# Fitting a nanobody to a GntR family regulator

This site mixes acidic, basic and oily side chains, and a binder must suit them all while displacing the water that surrounds them. The target is a GntR family transcriptional regulator from the Terrabacteria group, possibly just one domain of it. All structures and binding effects here are predicted by computer, not measured in a laboratory.

Target: MIQISYKDSRPIHEQVEDGIRRLVVSGALVPGEQLPSVRELASTLAINPNTIARAYRELEMQGYVCKVAGKGSFVSEGVPDDHQRITDLRSAFDEIATELLYLGIDLAALKKQLDKLACAMGGEGQND

Starting nanobody: QVQLQESGGGLVQAGGSLRLSCAASGTSFRISSFGWYRQAPGKERELVAGIDSGGRTNYADSVKGRFTISRDNAKNTVYLQMNSLKPEDTAVYYCAVFRPSYASGSDDNEYWGQGTQVTVSS

Predicted complex (target, then binder):
């Protein structure tokens, strides 16, 4: 079940995307299963249909969902798992962080930036 | 802010090849996912190929085995190599980016290029 929190710091479309992605990766939505239409899901969640459409487009581009003309949207075959995505992102982070350190960015500043990002995402405080 | 510039379109005979390029600026290229879409006259825009930040790709069934999406993080550029082109591949091809928005409450994470025309003659 996808749940939307208006107190979550993340945009609504990102919450929809993450919710569907987690259902697909966990197997709660199986490959080949039809997703609700944009209108149906928007009605169920009481949010703008354009927000759902945007979420579906991003999931499609990432390979979690496929659109079949005239038939709707379906869970893709061979869906990527979160472990590989985390590994890829960690590698990219290491490359970027290494270059920043090489260019002379202070280590304490990078740590502080990570603390700010974590706070903003976790809802532990206001980060205005 | 985010700008996507497509190039490499043109007129080609059936069976030929083209390579499309999408130069990206104003975005965190390394952590972004990119896609190529196309729209033929009278038809809806459709996904052709996608590539995530780690280089994982996916393709529409209609282009599997003929098209290859790739990315060059050093040049901030995404490519679409199109081989064995068919007249039904004729369309305007668009580059799109979806970027994660970890530190922002903004909904602006989806950006599109202007499009480049690909015409495949029989």
């Amino acid at each position: 079940m996808i749940q939307i929190s208006y107190k979550d710091s993340r945009p609504i479309h990102e919450q929809v995307e993450d919710g569907i992605r987690r259902l697909v990766v966990s197997g709660a939505l199986v490959p080949g299963e039809q997703l609700p239409s944009v209108r149906e899901l928007a009605s169920t969640l009481a949010i703008n249909p354009n927000t759902i459409a945007r979420a579906y487009r991003e999931l499609e581009m990432q390979g979690y969902v496929c659109k079949v003309a005239g038939k709707g949207s379906f869970v893709s075959e061979g869906v990527p798992d979160d472990h590989q995505r985390i590994t890829d992102l960690r590698s990219a982070f290491d490359e970027i962080a290494t270059e920043l350190l090489y260019l002379g960015i202070d280590l304490a500043a990078l740590k502080k930036q990570l603390d700010k990002l974590a706070c903003a995402m976790g809802g532990e405080g206001q980060n205005d | 802010q985010v700008q996507l510039q497509e190039s490499g379109g043109g007129l080609v005979q059936a069976g030929g090849s083209l390579r499309l390029s999408c130069a990206a600026s104003g975005t965190s290229f390394r952590i972004s996912s990119f896609g190529w879409y196309r729209q033929a006259p009278g038809k809806e825009r459709e996904l052709v190929a996608g590539i995530d930040s780690g280089g994982r790709t996916n393709y529409a069934d209609s282009v599997k085995g003929r098209f290859t999406i790739s990315r060059d993080n050093a040049k901030n550029t995404v490519y679409l190599q199109m081989n064995s082109l068919k007249p039904e591949d004729t369309a305007v091809y668009y580059c799109a980016v979806f970027r994660p928005s970890y530190a922002s409450g903004s909904d602006d994470n989806e950006y599109w290029g202007q499009g480049t025309q690909v015409t495949v003659s029989s």

Numbering runs sequentially along each chain, without an antibody scheme. Every mutation is in the binder, and the starting design is the first running best.

## The CDR2 edge and the CDR3 loop

Q: N58 in CDR2 rests against the target's G63. Is N58D predicted to improve or worsen binding?

A: Worsen it. The mutant has no reliable pose, perhaps because it puts a negative charge near the target's E60.

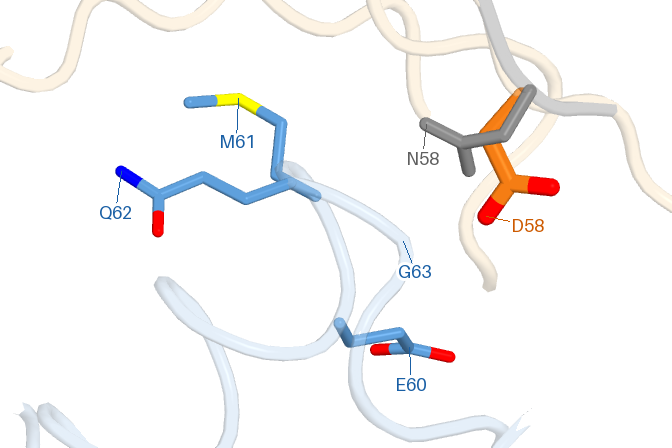
N58D laid onto the earlier pose near target E60, M61 and G63, with the old side chain gray, the new one orange and target residues blue. Dashes in these pictures mark polar contacts in a single prediction; the text goes by what most predictions agree on, which may be fewer bonds.

Q: S106 in CDR3 grazes the target's P11. Should S106E bind worse than the running best?

A: No, it should bind about the same. The glutamate makes no lasting contact and probably stays in water.

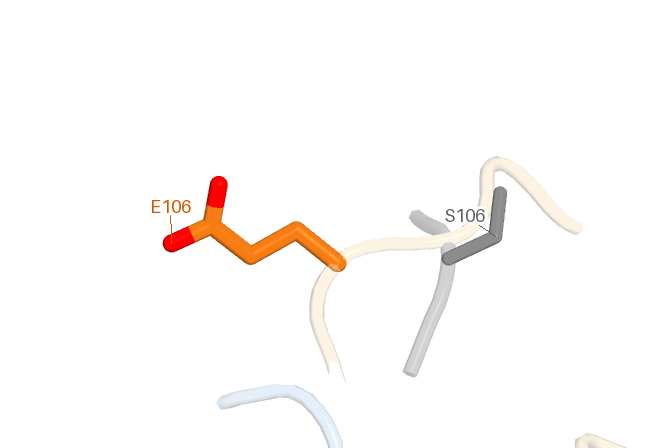
S106E, with no target residue close enough to draw.

Q: S101 in CDR3 brushes the target's E14. Does S101K make the binder stick better?

A: No, predicted binding stays roughly where it was. The lysine lies against E14 but also approaches the target's R21 and R85, so attraction and repulsion may cancel.

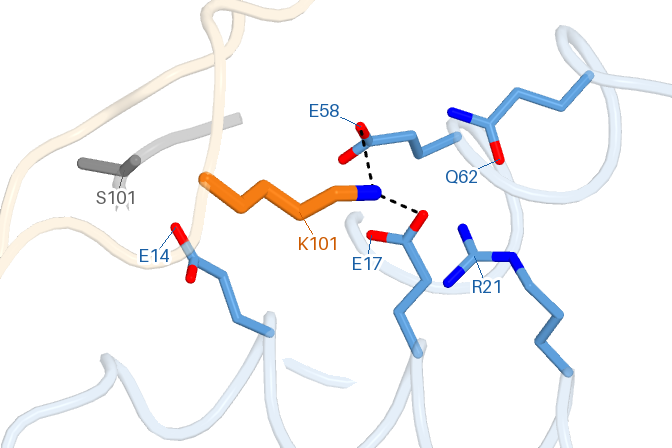
S101K with target E14, E17 and R21.

Q: Does N58Q, lengthening the amide that meets the target's G63, improve or worsen predicted binding?

A: It worsens it, and no dependable pose emerges. Glutamine is uncharged, so size and shape seem to matter here too.

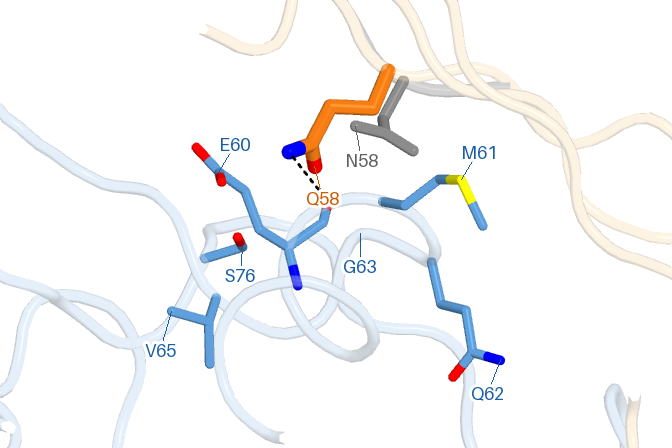
N58Q with target E60, M61, Q62 and G63.

Q: E110 in CDR3 forms a salt bridge with the target's R57. Should E110W bind worse?

A: Yes, it is predicted to bind worse. Its placement is uncertain, but a bulky, neutral ring cannot supply the charge pairing that R57 probably favors.

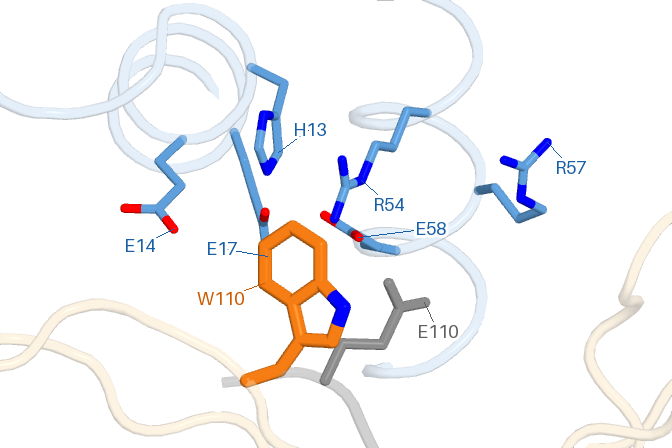
E110W with target H13, R54, R57 and E58.

Q: D108 in CDR3 only skims the target's R54. Does D108Y strengthen the hold?

A: No, predicted binding weakens, with no trustworthy pose. So light a contact hardly explains this; the aspartate may help shape the loop.

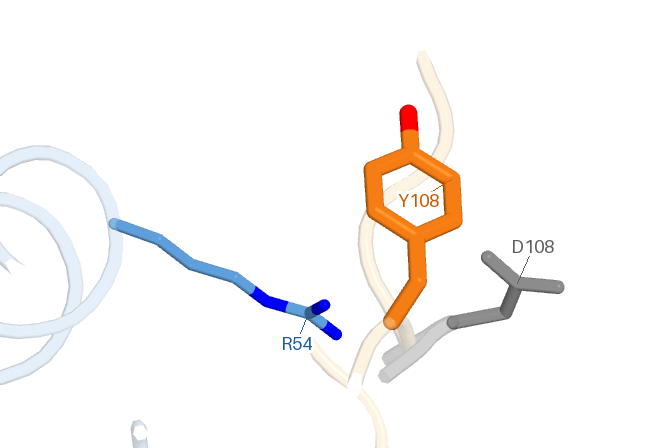
D108Y beside target R54.

## Around the target's M61 and D88

Q: G50 in CDR2 is in faint contact with the target's M61. Is G50L expected to help or hurt?

A: To hurt. The complex cannot be placed with confidence, possibly because leucine needs room that glycine leaves free.

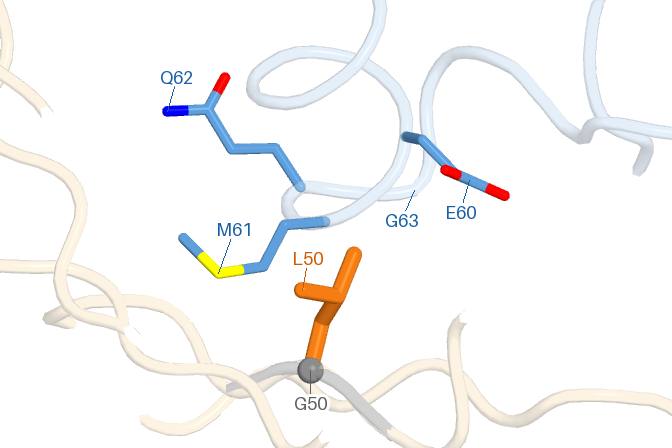
G50L laid onto the earlier pose near target E60, M61 and Q62.

Q: D52 in CDR2 sits close to the target's D88, another negative charge. Should D52L bind worse than the running best?

A: No, it should bind far better, and it becomes the running best. Leucine only lightly touches the target's M61, Q62 and D88, so relief of repulsion is the likeliest cause. Contacts shift elsewhere too, with the binder's R30 and I31 now meeting the target's E95.

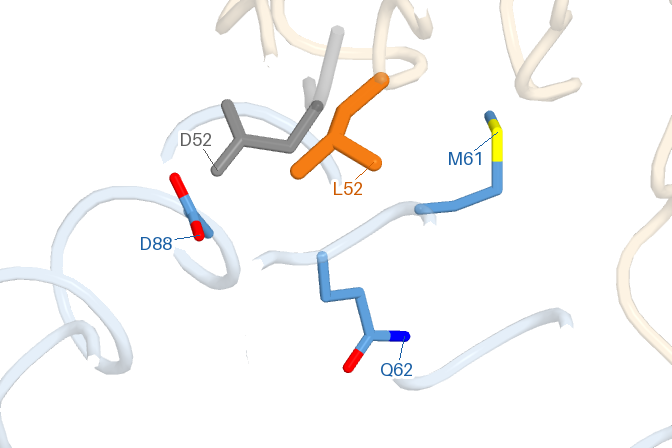
D52L with target M61, Q62 and D88.

Q: L52 lies lightly against the target's M61, Q62 and D88. Does L52Y make the binder stick better?

A: No, predicted binding is far worse, and no convincing pose remains. Tyrosine also lacks a charge, but its ring is probably too large for this space.

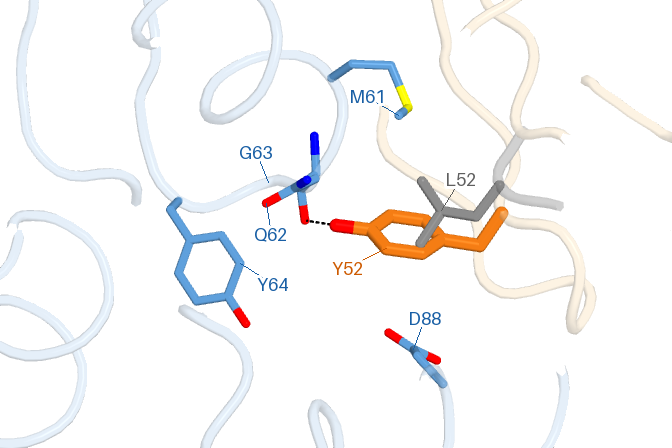
L52Y with target M61, Q62, Y64 and D88.

Q: A96, at the base of CDR3, has no steady contact with the target. Does A96I improve or worsen predicted binding?

A: It improves it, and this mutant becomes the running best. Isoleucine just reaches the target's M61, while the binder's Y37 gains contact with target R57 and a hydrogen bond to E60. The larger side chain may fill a gap and settle its neighbors.

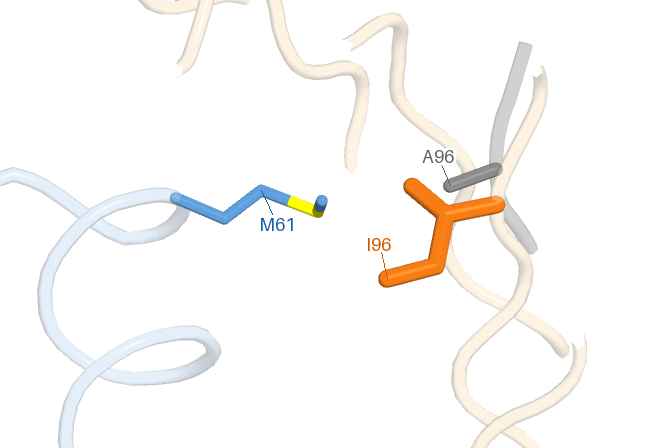
A96I beside target M61.

Q: In CDR1, I31 lies against the target's E95 and I96, and S33 grazes its M61; in CDR2, G54 brushes its S91. Should I31L, S33T and G54S together bind worse?

A: No, they should bind better, and all three are carried forward. L31 adds contact with the target's A92, T33 presses against M61, and S54 hydrogen-bonds to D88. Closer packing and a partner for that acid are both plausible gains, but no single mutation can take the credit.

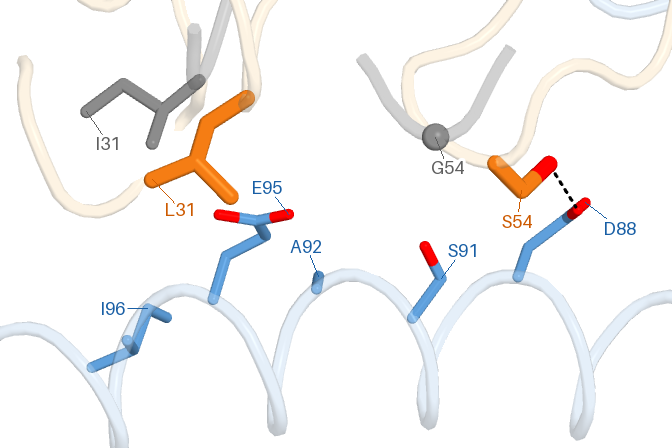
I31L and G54S with target D88, S91, A92, E95 and I96.

Q: The binder's L52 now rests on the target's Q62 and D88, its I96 on M61, and its F98 on R57, E58 and M61. Does combining L52S, I96A and F98Y tighten binding?

A: No, predicted binding is far worse. S52 hydrogen-bonds to D88, but A96 scarcely reaches M61, and Y98 keeps only E58. Losing oily cover on M61 may be the cost, though the three effects cannot be separated.

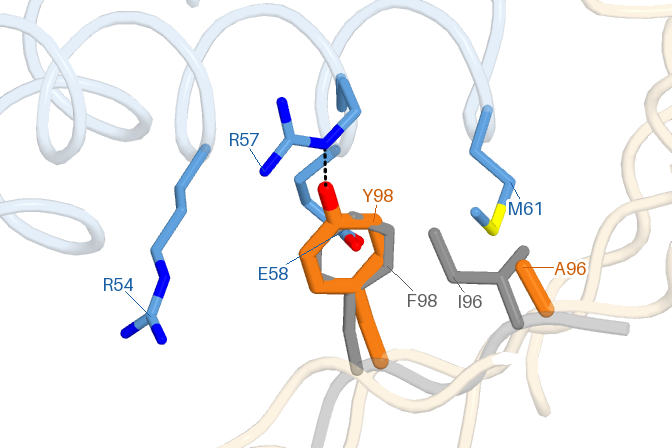
F98Y and I96A with target R54, R57, E58 and M61.

Q: N58 now hydrogen-bonds to the backbone of the target's E60 and rests on G63. Is N58L predicted to improve or worsen binding?

A: Worsen it. Leucine cannot make that bond and only skims the target's E60, M61 and G63. Taken with the aspartate and glutamine mutants, this suggests the site suits a short, neutral amide.

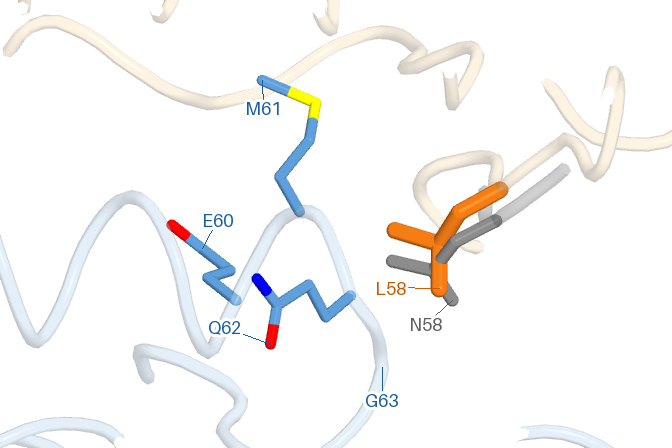
N58L with target E60, M61 and G63.

Q: L31 covers the target's A92, E95 and I96, L52 meets its Q62 and D88, and S54 hydrogen-bonds to D88. Should L31I, L52D and S54G together bind worse?

A: Yes, far worse by prediction. I31 touches only the target's I96, G54 loses contact, and D52 again faces D88, whose salt bridge with the binder's R56 disappears. Renewed repulsion fits the earlier D52L result, though the other reversions may contribute.

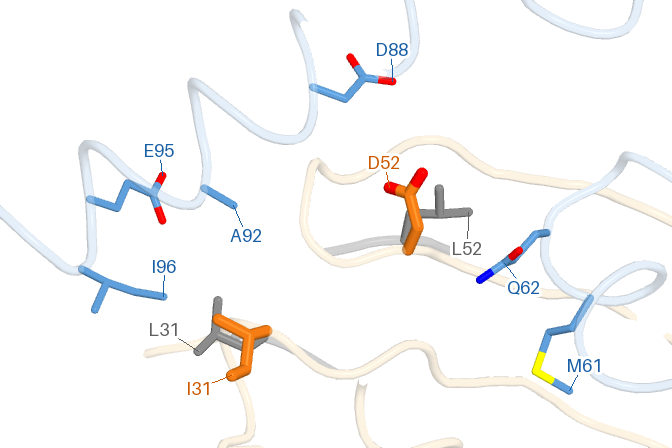
L31I and L52D with target Q62, D88, A92, E95 and I96.

## CDR3 near the target's H13

Q: N109 hydrogen-bonds to the target's H13 and E58. Does N109S make the binder stick better?

A: No, predicted binding hardly moves. Serine bonds to the target's R54 instead, and the binder's D107 loses its bonds to I12 and H13. This polar patch may accept several arrangements.

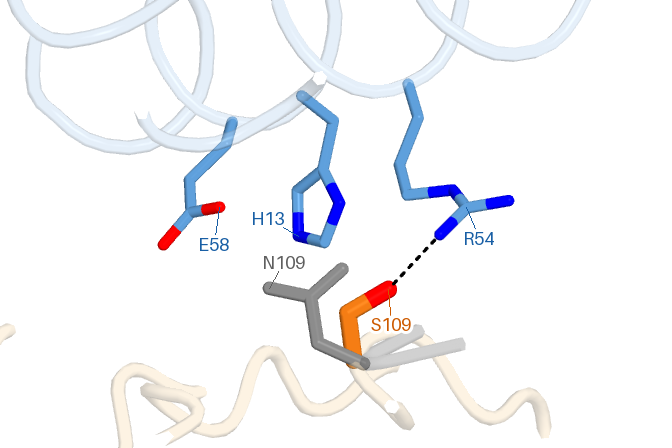
N109S with target H13, R54 and E58.

Q: S106 lightly touches the target's P11 and H13. Does S106D improve or worsen predicted binding?

A: Neither; it looks neutral. Aspartate only grazes the target's P11 and I12, and like the earlier glutamate it is probably too exposed to matter much.

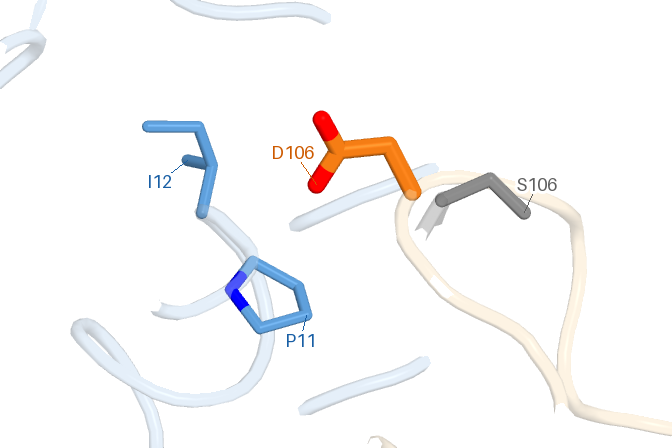
S106D with target P11 and I12.

Q: D107 hydrogen-bonds to the target's I12, H13 and R54, largely through backbone atoms. Should D107N bind worse than the running best?

A: No, it should bind about the same. Asparagine keeps only faint contact with H13 and R54, so the lost bonds may be worth little more than bonds to water.

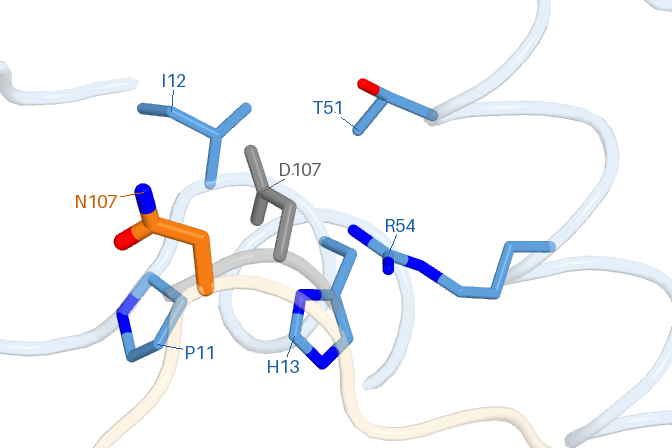
D107N with target I12, H13 and R54.

## What this target wants

The best design overall carries I31L, S33T, D52L, G54S and A96I. It is predicted to bind far better than the start, with moderate confidence in its modelled interface.

Final nanobody: QVQLQESGGGLVQAGGSLRLSCAASGTSFRLSTFGWYRQAPGKERELVAGILSSGRTNYADSVKGRFTISRDNAKNTVYLQMNSLKPEDTAVYYCIVFRPSYASGSDDNEYWGQGTQVTVSS

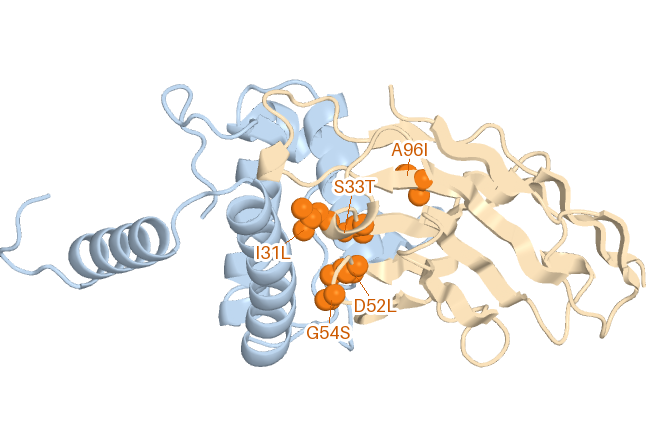
The whole final complex, with the target pale blue, the binder pale orange and side chains that differ from the start as orange spheres.

The predictions favor mostly nonpolar cover over the target's M61, supplied by the binder's T33, Y37, L47, I96 and F98. Near the target's D88, they favor a medium-sized, uncharged leucine at binder position 52, with S54 and R56 as polar partners for the acid. The binder's L31 covers the target's A92, E95 and I96, although its benefit, like that of T33 and S54, is seen only in combination.

The predictions also favor keeping the binder's G50, N58, D108 and E110, the last paired with the target's R57. Binder positions 101, 106, 107 and 109 tolerate the polar swaps tried, without a predicted gain. What they disfavor is an acid at binder position 52 or 58, and added bulk such as leucine at 50 or an aromatic ring at 52, 108 or 110.